The target is small, acid-soluble spore protein H from Bacillales: MNTQRAKEIAESPRMIHVTYNGMPIFIQHVDEEQDMARIYPLDNPEHEQEVPVRQLKEENKEHF

We start from this nanobody, numbered sequentially along the chain: AVQLQASGGGFVQPGGSLRLSCAASGFTVYIYTMGWFRQAPGKEREFVSAIRALVDRTYYADSVKGRFTISRDNSKNTVYLQMNSLRAEDTATYYCAAVKGFPKDVLDPSEYDYWGQGTQVTVSS

Here is the predicted structure of the unmutated complex.
Amino acid sequence: MNTQRAKEIAESPRMIHVTYNGMPIFIQHVDEEQDMARIYPLDNPEHEQEVPVRQLKEENKEHF
Amino acid sequence: AVQLQASGGGFVQPGGSLRLSCAASGFTVYIYTMGWFRQAPGKEREFVSAIRALVDRTYYADSVKGRFTISRDNSKNTVYLQMNSLRAEDTATYYCAAVKGFPKDVLDPSEYDYWGQGTQVTVSS
């Protein structure tokens, strides 16, 4: 996804489903200068990591 | 048993400040999304502020942005709402609420499983 969309998702009060390599995550912060995101796995939130925003995928979960 | 105890309400003049506390027992606030809602007599319960579980993401209703600040103290298992520049329209019973993990919409009171008894805030000259 692009960096602007990632920032919108990170700030949204509604949960928007995002995956990193198929893993469900929460976007904590987006670094617009480096196009990096700090993410938490939903099932293991102590494993925070920084990943390129381009590797994040927005999932269509309206039907979950 | 899970319990939420809201406190810190009172009578205050316009422009004044109050700090609300929501003390939790029976669960760890860090793994819960914690919210503040308010209700004036004859009105629907409305969203005020929330802090997501596990992360430092906070949310505010537009009517309170810049005046209210939500915070979490995990060592005391307590969430706070600092209310500055209070106005007459802030008069309400304030409720804290909790839900484990990541609700679909933090603004939606139906997403929250546990509710405190509330604390009265009255802003009047």
């Amino acid at each position: 996804m692009n960096t602007q969309r990632a920032k919108e998702i990170a700030e949204s009060p509604r949960m928007i489903h995002v995956t990193y390599n198929g893993m469900p995550i929460f976007i904590q912060h987006v670094d617009e200068e480096q196009d990096m995101a700090r993410i938490y796995p939903l099932d293991n939130p102590e494993h925070e990591q920084e990943v390129p925003v381009r590797q994040l995928k927005e999932e269509n979960k309206e039907h979950f | 048993a899970v319990q939420l105890q809201a406190s810190g309400g009172g009578f205050v003049q316009p422009g004044g400040s109050l700090r609300l506390s929501c003390a939790a027992s029976g669960f760890t606030v860090y793994i819960y999304t914690m919210g503040w809602f308010r209700q004036a007599p004859g009105k629907e319960r409305e969203f005020v502020s929330a802090i997501r579980a596990l992360v430092d993401r906070t949310y505010y209703a537009d009517s309170v942005k810049g005046r209210f600040t939500i915070s979490r103290d995990n060592s005391k298992n307590t969430v706070y709402l600092q209310m500055n520049s209070l106005r007459a329209e802030d008069t309400a019973t304030y409720y804290c609420a909790a839900v484990k993990g990541f609700p679909k919409d933090v603004l939606d009171p139906s997403e929250y499983d546990y509710w405190g008894q509330g604390t009265q805030v009255t802003v009047s000259s």

The structures are computed rather than measured, and so are the binding changes, which reflect how a structure prediction model rates each variant's interface.

Our first candidate is L107Y, in the binder's CDR3, where the leucine rests against the target's P13. It underperforms the starting design in silico. No reliable pose emerges, so we can only guess that the ring is too bulky here. The starting sequence remains the working design.

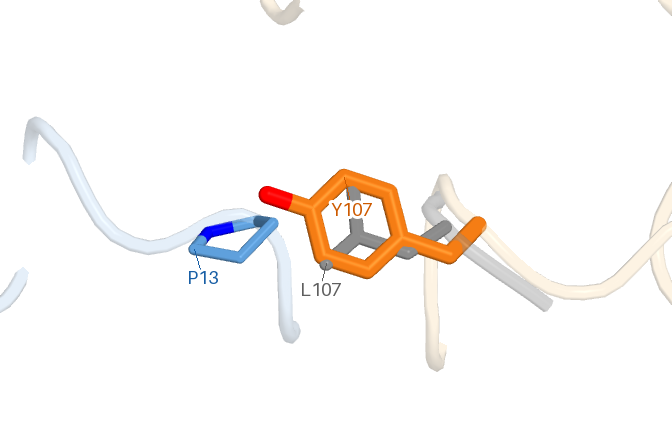
Here is L107Y beside the target's P13, with the old side chain gray, the new one orange and the target's residues blue. In every panel, a dashed line is a polar contact in that particular model; only those that persist from model to model count as bonds in the text.

Next comes R57G, in CDR2. This arginine hydrogen-bonds to the target's backbone at A10 and Q28 and leans on E11. In silico, the candidate underperforms, and it cannot be placed with confidence. Removing the side chain probably removes support for the loop, so we keep arginine.

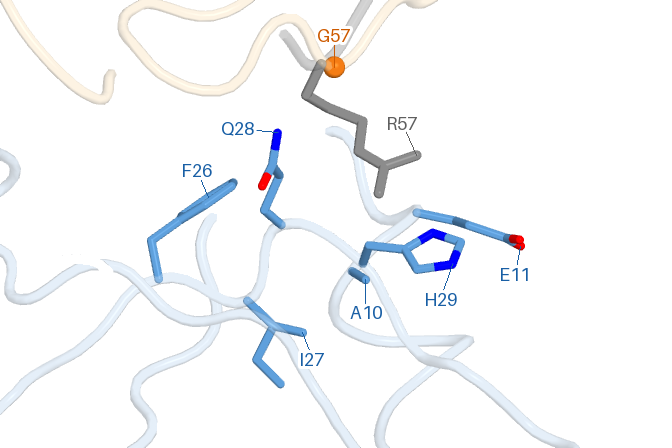
R57G is shown with target residues including A10, E11 and Q28.

Now two edits together, L54K/F102D. The binder's L54, in CDR2, touches the target's P45, while F102, in CDR3, lies against the target's M15, F26 and L42. The pair outperforms the working design in silico, and both edits carry forward. K54 forms a salt bridge with the target's E48, and D102 keeps the F26 contact while hydrogen-bonding to the target's Y40. The binder's R52, R57 and Y59 add contacts along target residues A10 to S12, though its V55 loses F26 and Y40. Matched polar groups may suit this patch better than hydrophobic ones, but we cannot credit either edit alone.

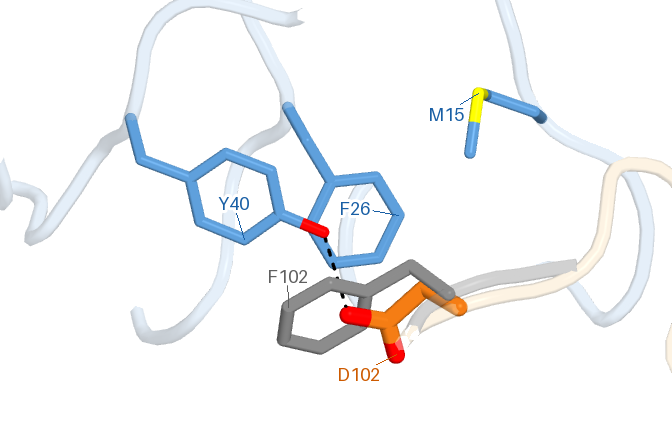
F102D appears with the target's M15, F26 and Y40, the old binder laid onto the new pose.

D56Y changes a CDR2 aspartate that has no lasting contact with the target. This candidate outperforms in silico and becomes the working design. The tyrosine finds no consistent partner either, so the contacts do not explain the gain.

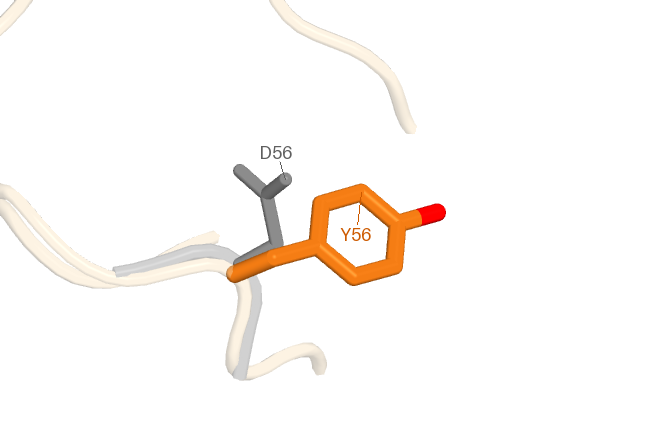
D56Y is shown with no target residue near enough to draw.

With L107I we return to the leucine on the target's P13. The candidate underperforms by a wide margin in silico and yields no dependable pose. Isoleucine is just as large and similarly hydrophobic, but branches nearer the backbone. Taken with the tyrosine result, this suggests that leucine's particular shape matters, and it stays.

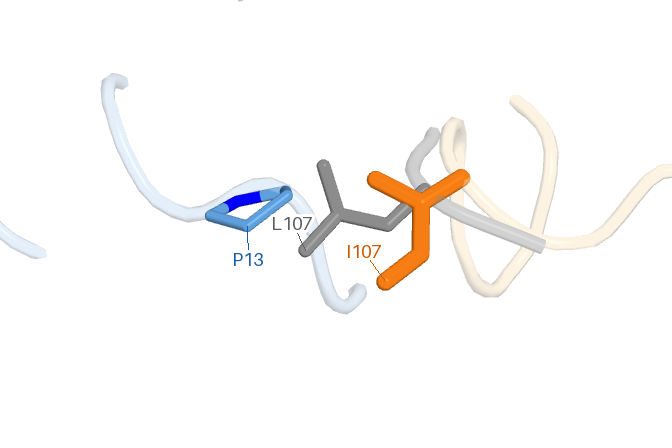
L107I is drawn next to the target's P13.

What about R57Y? In the working design, the arginine bonds to the target's backbone at A10 and Q28 and lies along A10 and E11. The two designs perform about equally in silico. Tyrosine still covers A10 and E11, but without those hydrogen bonds. Elsewhere, the binder's Y59 loses its bond to the target's S12, and its K104 gains contact with M15. Surface contact may be enough at position 57, though we keep arginine.

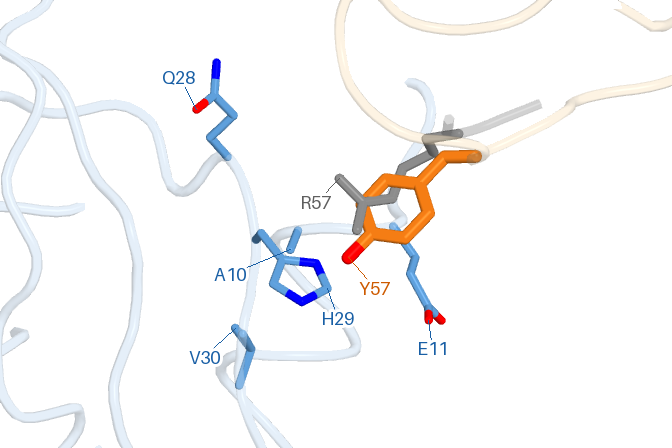
R57Y is shown near the target's A10, E11 and Q28.

G101W puts a large ring in CDR3, where glycine makes no persistent target contact. In silico it outperforms the working design, and we carry it forward. The tryptophan settles against the target's P45 and E46, and the binder's K54 adds close contact with E48. The gain probably comes from covering surface that glycine cannot reach.

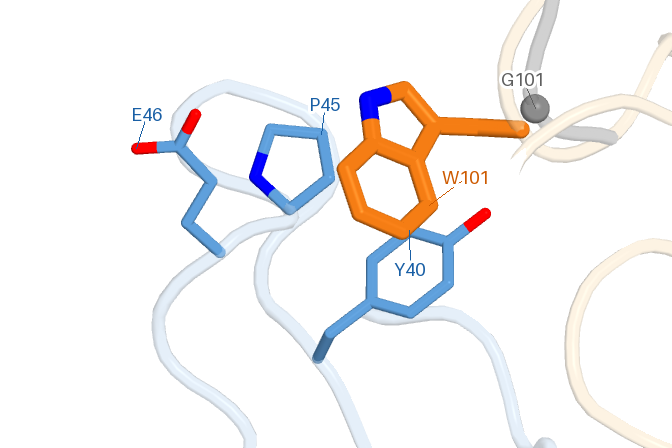
G101W appears with the target's Y40, P45 and E46.

W101L/D102R changes both that tryptophan, on the target's P45 and E46, and the aspartate that touches F26 and bonds to Y40. The candidate underperforms heavily in silico and is set aside. L101 retains only P45. R102 meets the target's M15, F26 and L42 and bonds to the L42 backbone, and the binder's K54 bonds to the P45 backbone, but the Y40 bond is gone. New contacts, then, need not mean a better design. The charge reversal, the smaller side chain at 101, or both could be responsible.

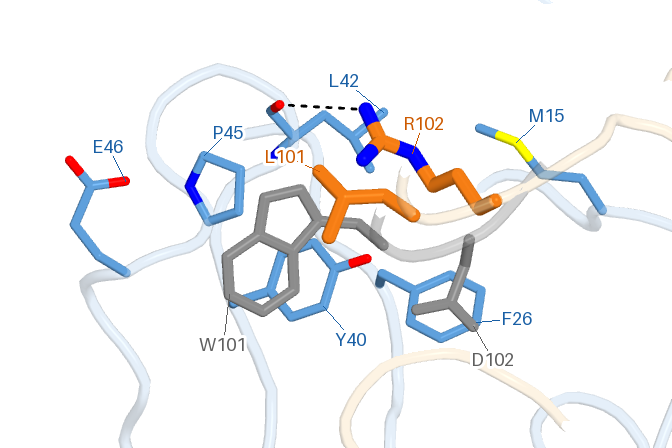
W101L/D102R is shown among the target's M15, F26, Y40, L42, P45 and E46.

Back in CDR2, R57I replaces the arginine that reaches the target's A10, E11 and Q28. This underperforms sharply in silico, so arginine stays. Isoleucine touches only E11, while the binder's R52 loses its bond to the target's P13 and its K54 sits less snugly on E48. Considering glycine and tyrosine too, the position seems to need a side chain long enough to span A10 and E11.

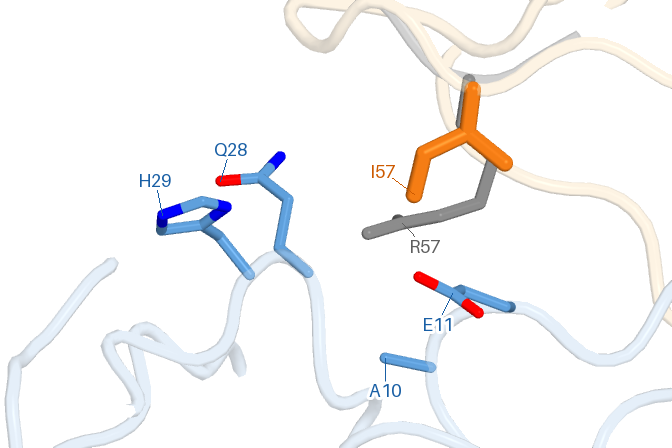
R57I is drawn with the target's A10, E11, Q28 and H29.

W101P swaps the ring lying on the target's P45 and E46 for a much smaller one. In silico, it is roughly a tie. Proline touches the target's Y40 and P45, and the binder's R52 loses its bond to P13. Perhaps contact around P45 can be made in more than one way, with proline also stiffening the loop. The working design retains tryptophan.

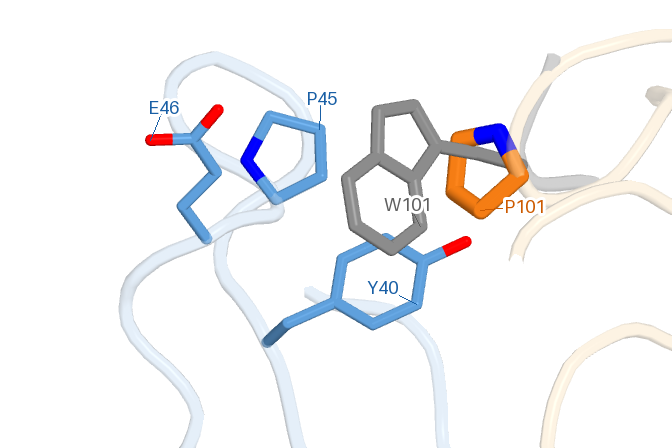
W101P appears beside the target's Y40, P45 and E46.

Further along CDR3, D105T alters an aspartate that sits against the target's R14. The candidate underperforms in silico and is dropped. Threonine still touches R14, and the binder's W101 even gains the target's Y40, so contacts alone do not explain this. A negative charge near the positive R14 may be what is missing.

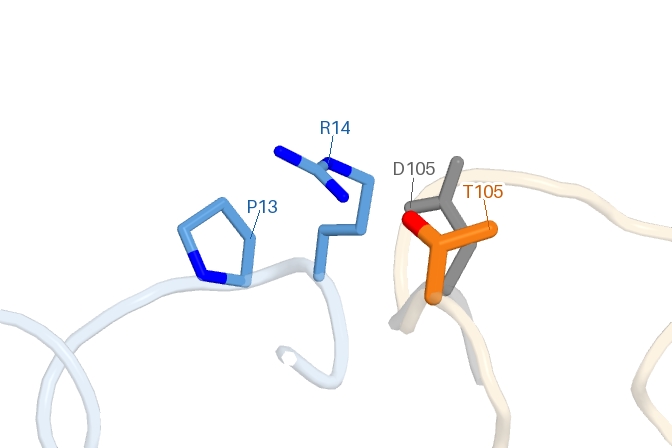
D105T is shown with the target's P13 and R14.

K54T/V55T edits two CDR2 neighbours, the lysine paired with the target's E48 and the valine resting on its Q28. Together they underperform substantially in silico, and neither is kept. T54 hydrogen-bonds to Q28, T55 only grazes it, and the salt bridge disappears. Losing that charge pair is a plausible cause, although we cannot separate the edits.

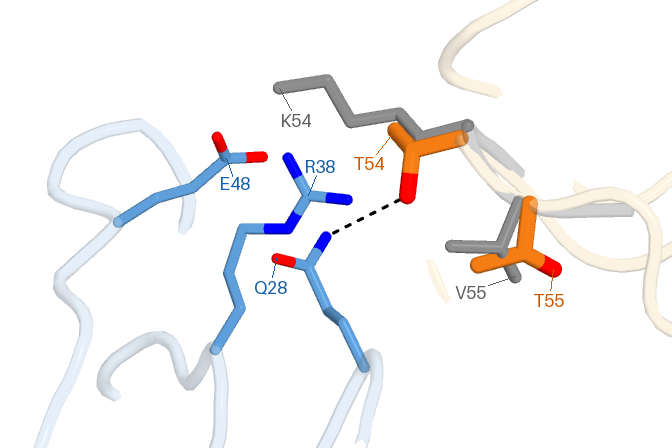
K54T/V55T is drawn with the target's Q28, R38 and E48.

Now R52Y, also in CDR2. This arginine hydrogen-bonds to the target's backbone at S12 and P13 and lies against F26. In silico, the candidate underperforms by a long way. Tyrosine keeps F26 but makes neither bond, and the binder's R57 and Y59 lose their hold on the target's E11. Touching F26 is apparently not enough, and we stay with arginine.

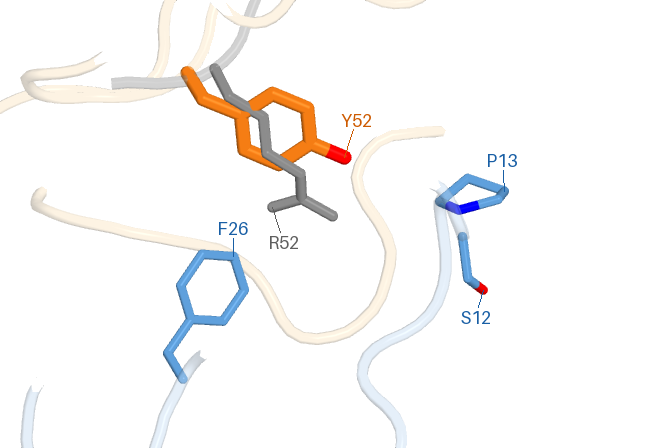
R52Y appears with the target's S12, P13 and F26.

R52L puts a purely hydrophobic side chain where arginine meets the target's S12, P13 and F26. It greatly underperforms the working design in silico. Leucine just brushes F26, and the binder's R57 slips off E11. The likely trouble is a shorter side chain that cannot donate hydrogen bonds.

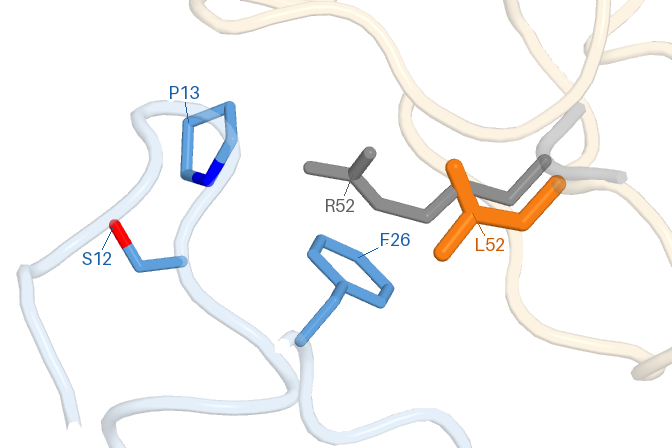
R52L is shown beside the target's S12, P13 and F26.

R52E reverses the charge facing those same target residues. Here the candidate underperforms severely in silico, with no trustworthy pose to inspect. A carboxylate would presumably be a poor partner for backbone carbonyl oxygens.

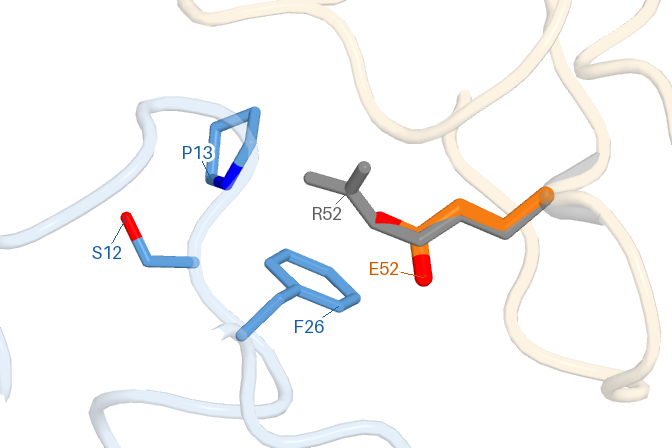
R52E is laid onto the earlier design's pose, with the target's S12, P13 and F26.

R52F offers a plain aromatic ring in place of the arginine linking the target's F26 to its S12 and P13. In silico this also underperforms by a large margin, and its placement is uncertain. Every replacement tried here lacks arginine's long, positively charged hydrogen-bond donor, which may explain their shared outcome. R52 stays.

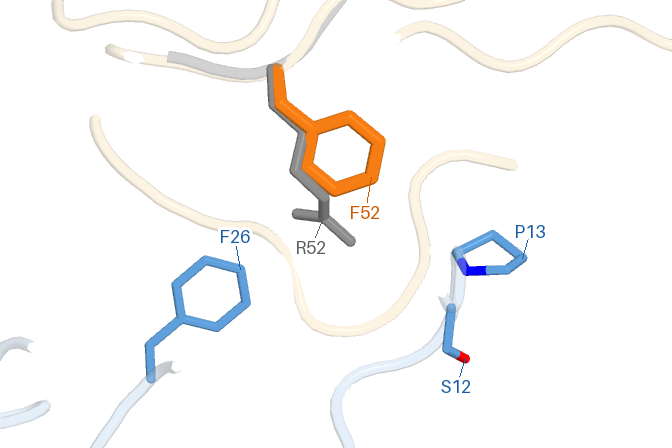
R52F is overlaid on the earlier design's pose, near the target's S12, P13 and F26.

The best design overall carries L54K/D56Y/G101W/F102D: AVQLQASGGGFVQPGGSLRLSCAASGFTVYIYTMGWFRQAPGKEREFVSAIRAKVYRTYYADSVKGRFTISRDNSKNTVYLQMNSLRAEDTATYYCAAVKWDPKDVLDPSEYDYWGQGTQVTVSS

It far outperforms the starting design in silico, and its predicted interface is moderately confident.

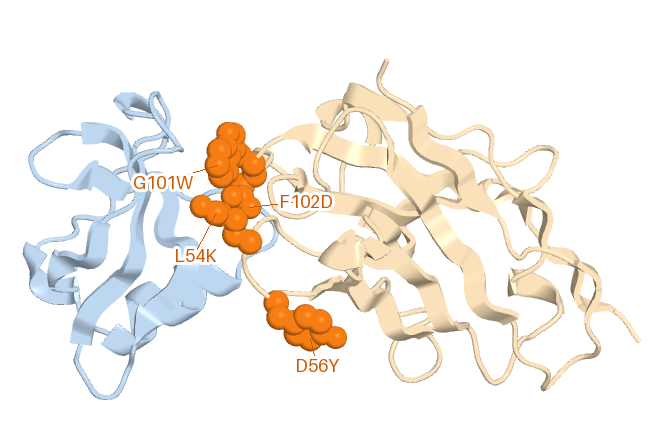
The whole final complex shows the target in pale blue, the binder in pale orange, and side chains that differ from the start as orange spheres.

So what does this target want? In the binder's CDR2, the predictions favor arginine at 52 for the target's S12 and P13 backbone, and a long side chain at 57, arginine or tyrosine, across A10 and E11. They favor K54 facing the target's E48 together with D102 bonding to its Y40, with V55 kept against Q28. Tyrosine at 56 helps for reasons we cannot see.

In CDR3, they favor tryptophan or proline at 101 against the target's P45, aspartate at 105 beside R14, and leucine at 107 on P13. The binder's Y59, K104 and V106 also bond to the target's backbone, but remain untested. The predictions argue against replacing R52, shortening position 57, reshaping L107 or putting threonine at 105, and against the pairs K54T/V55T and W101L/D102R.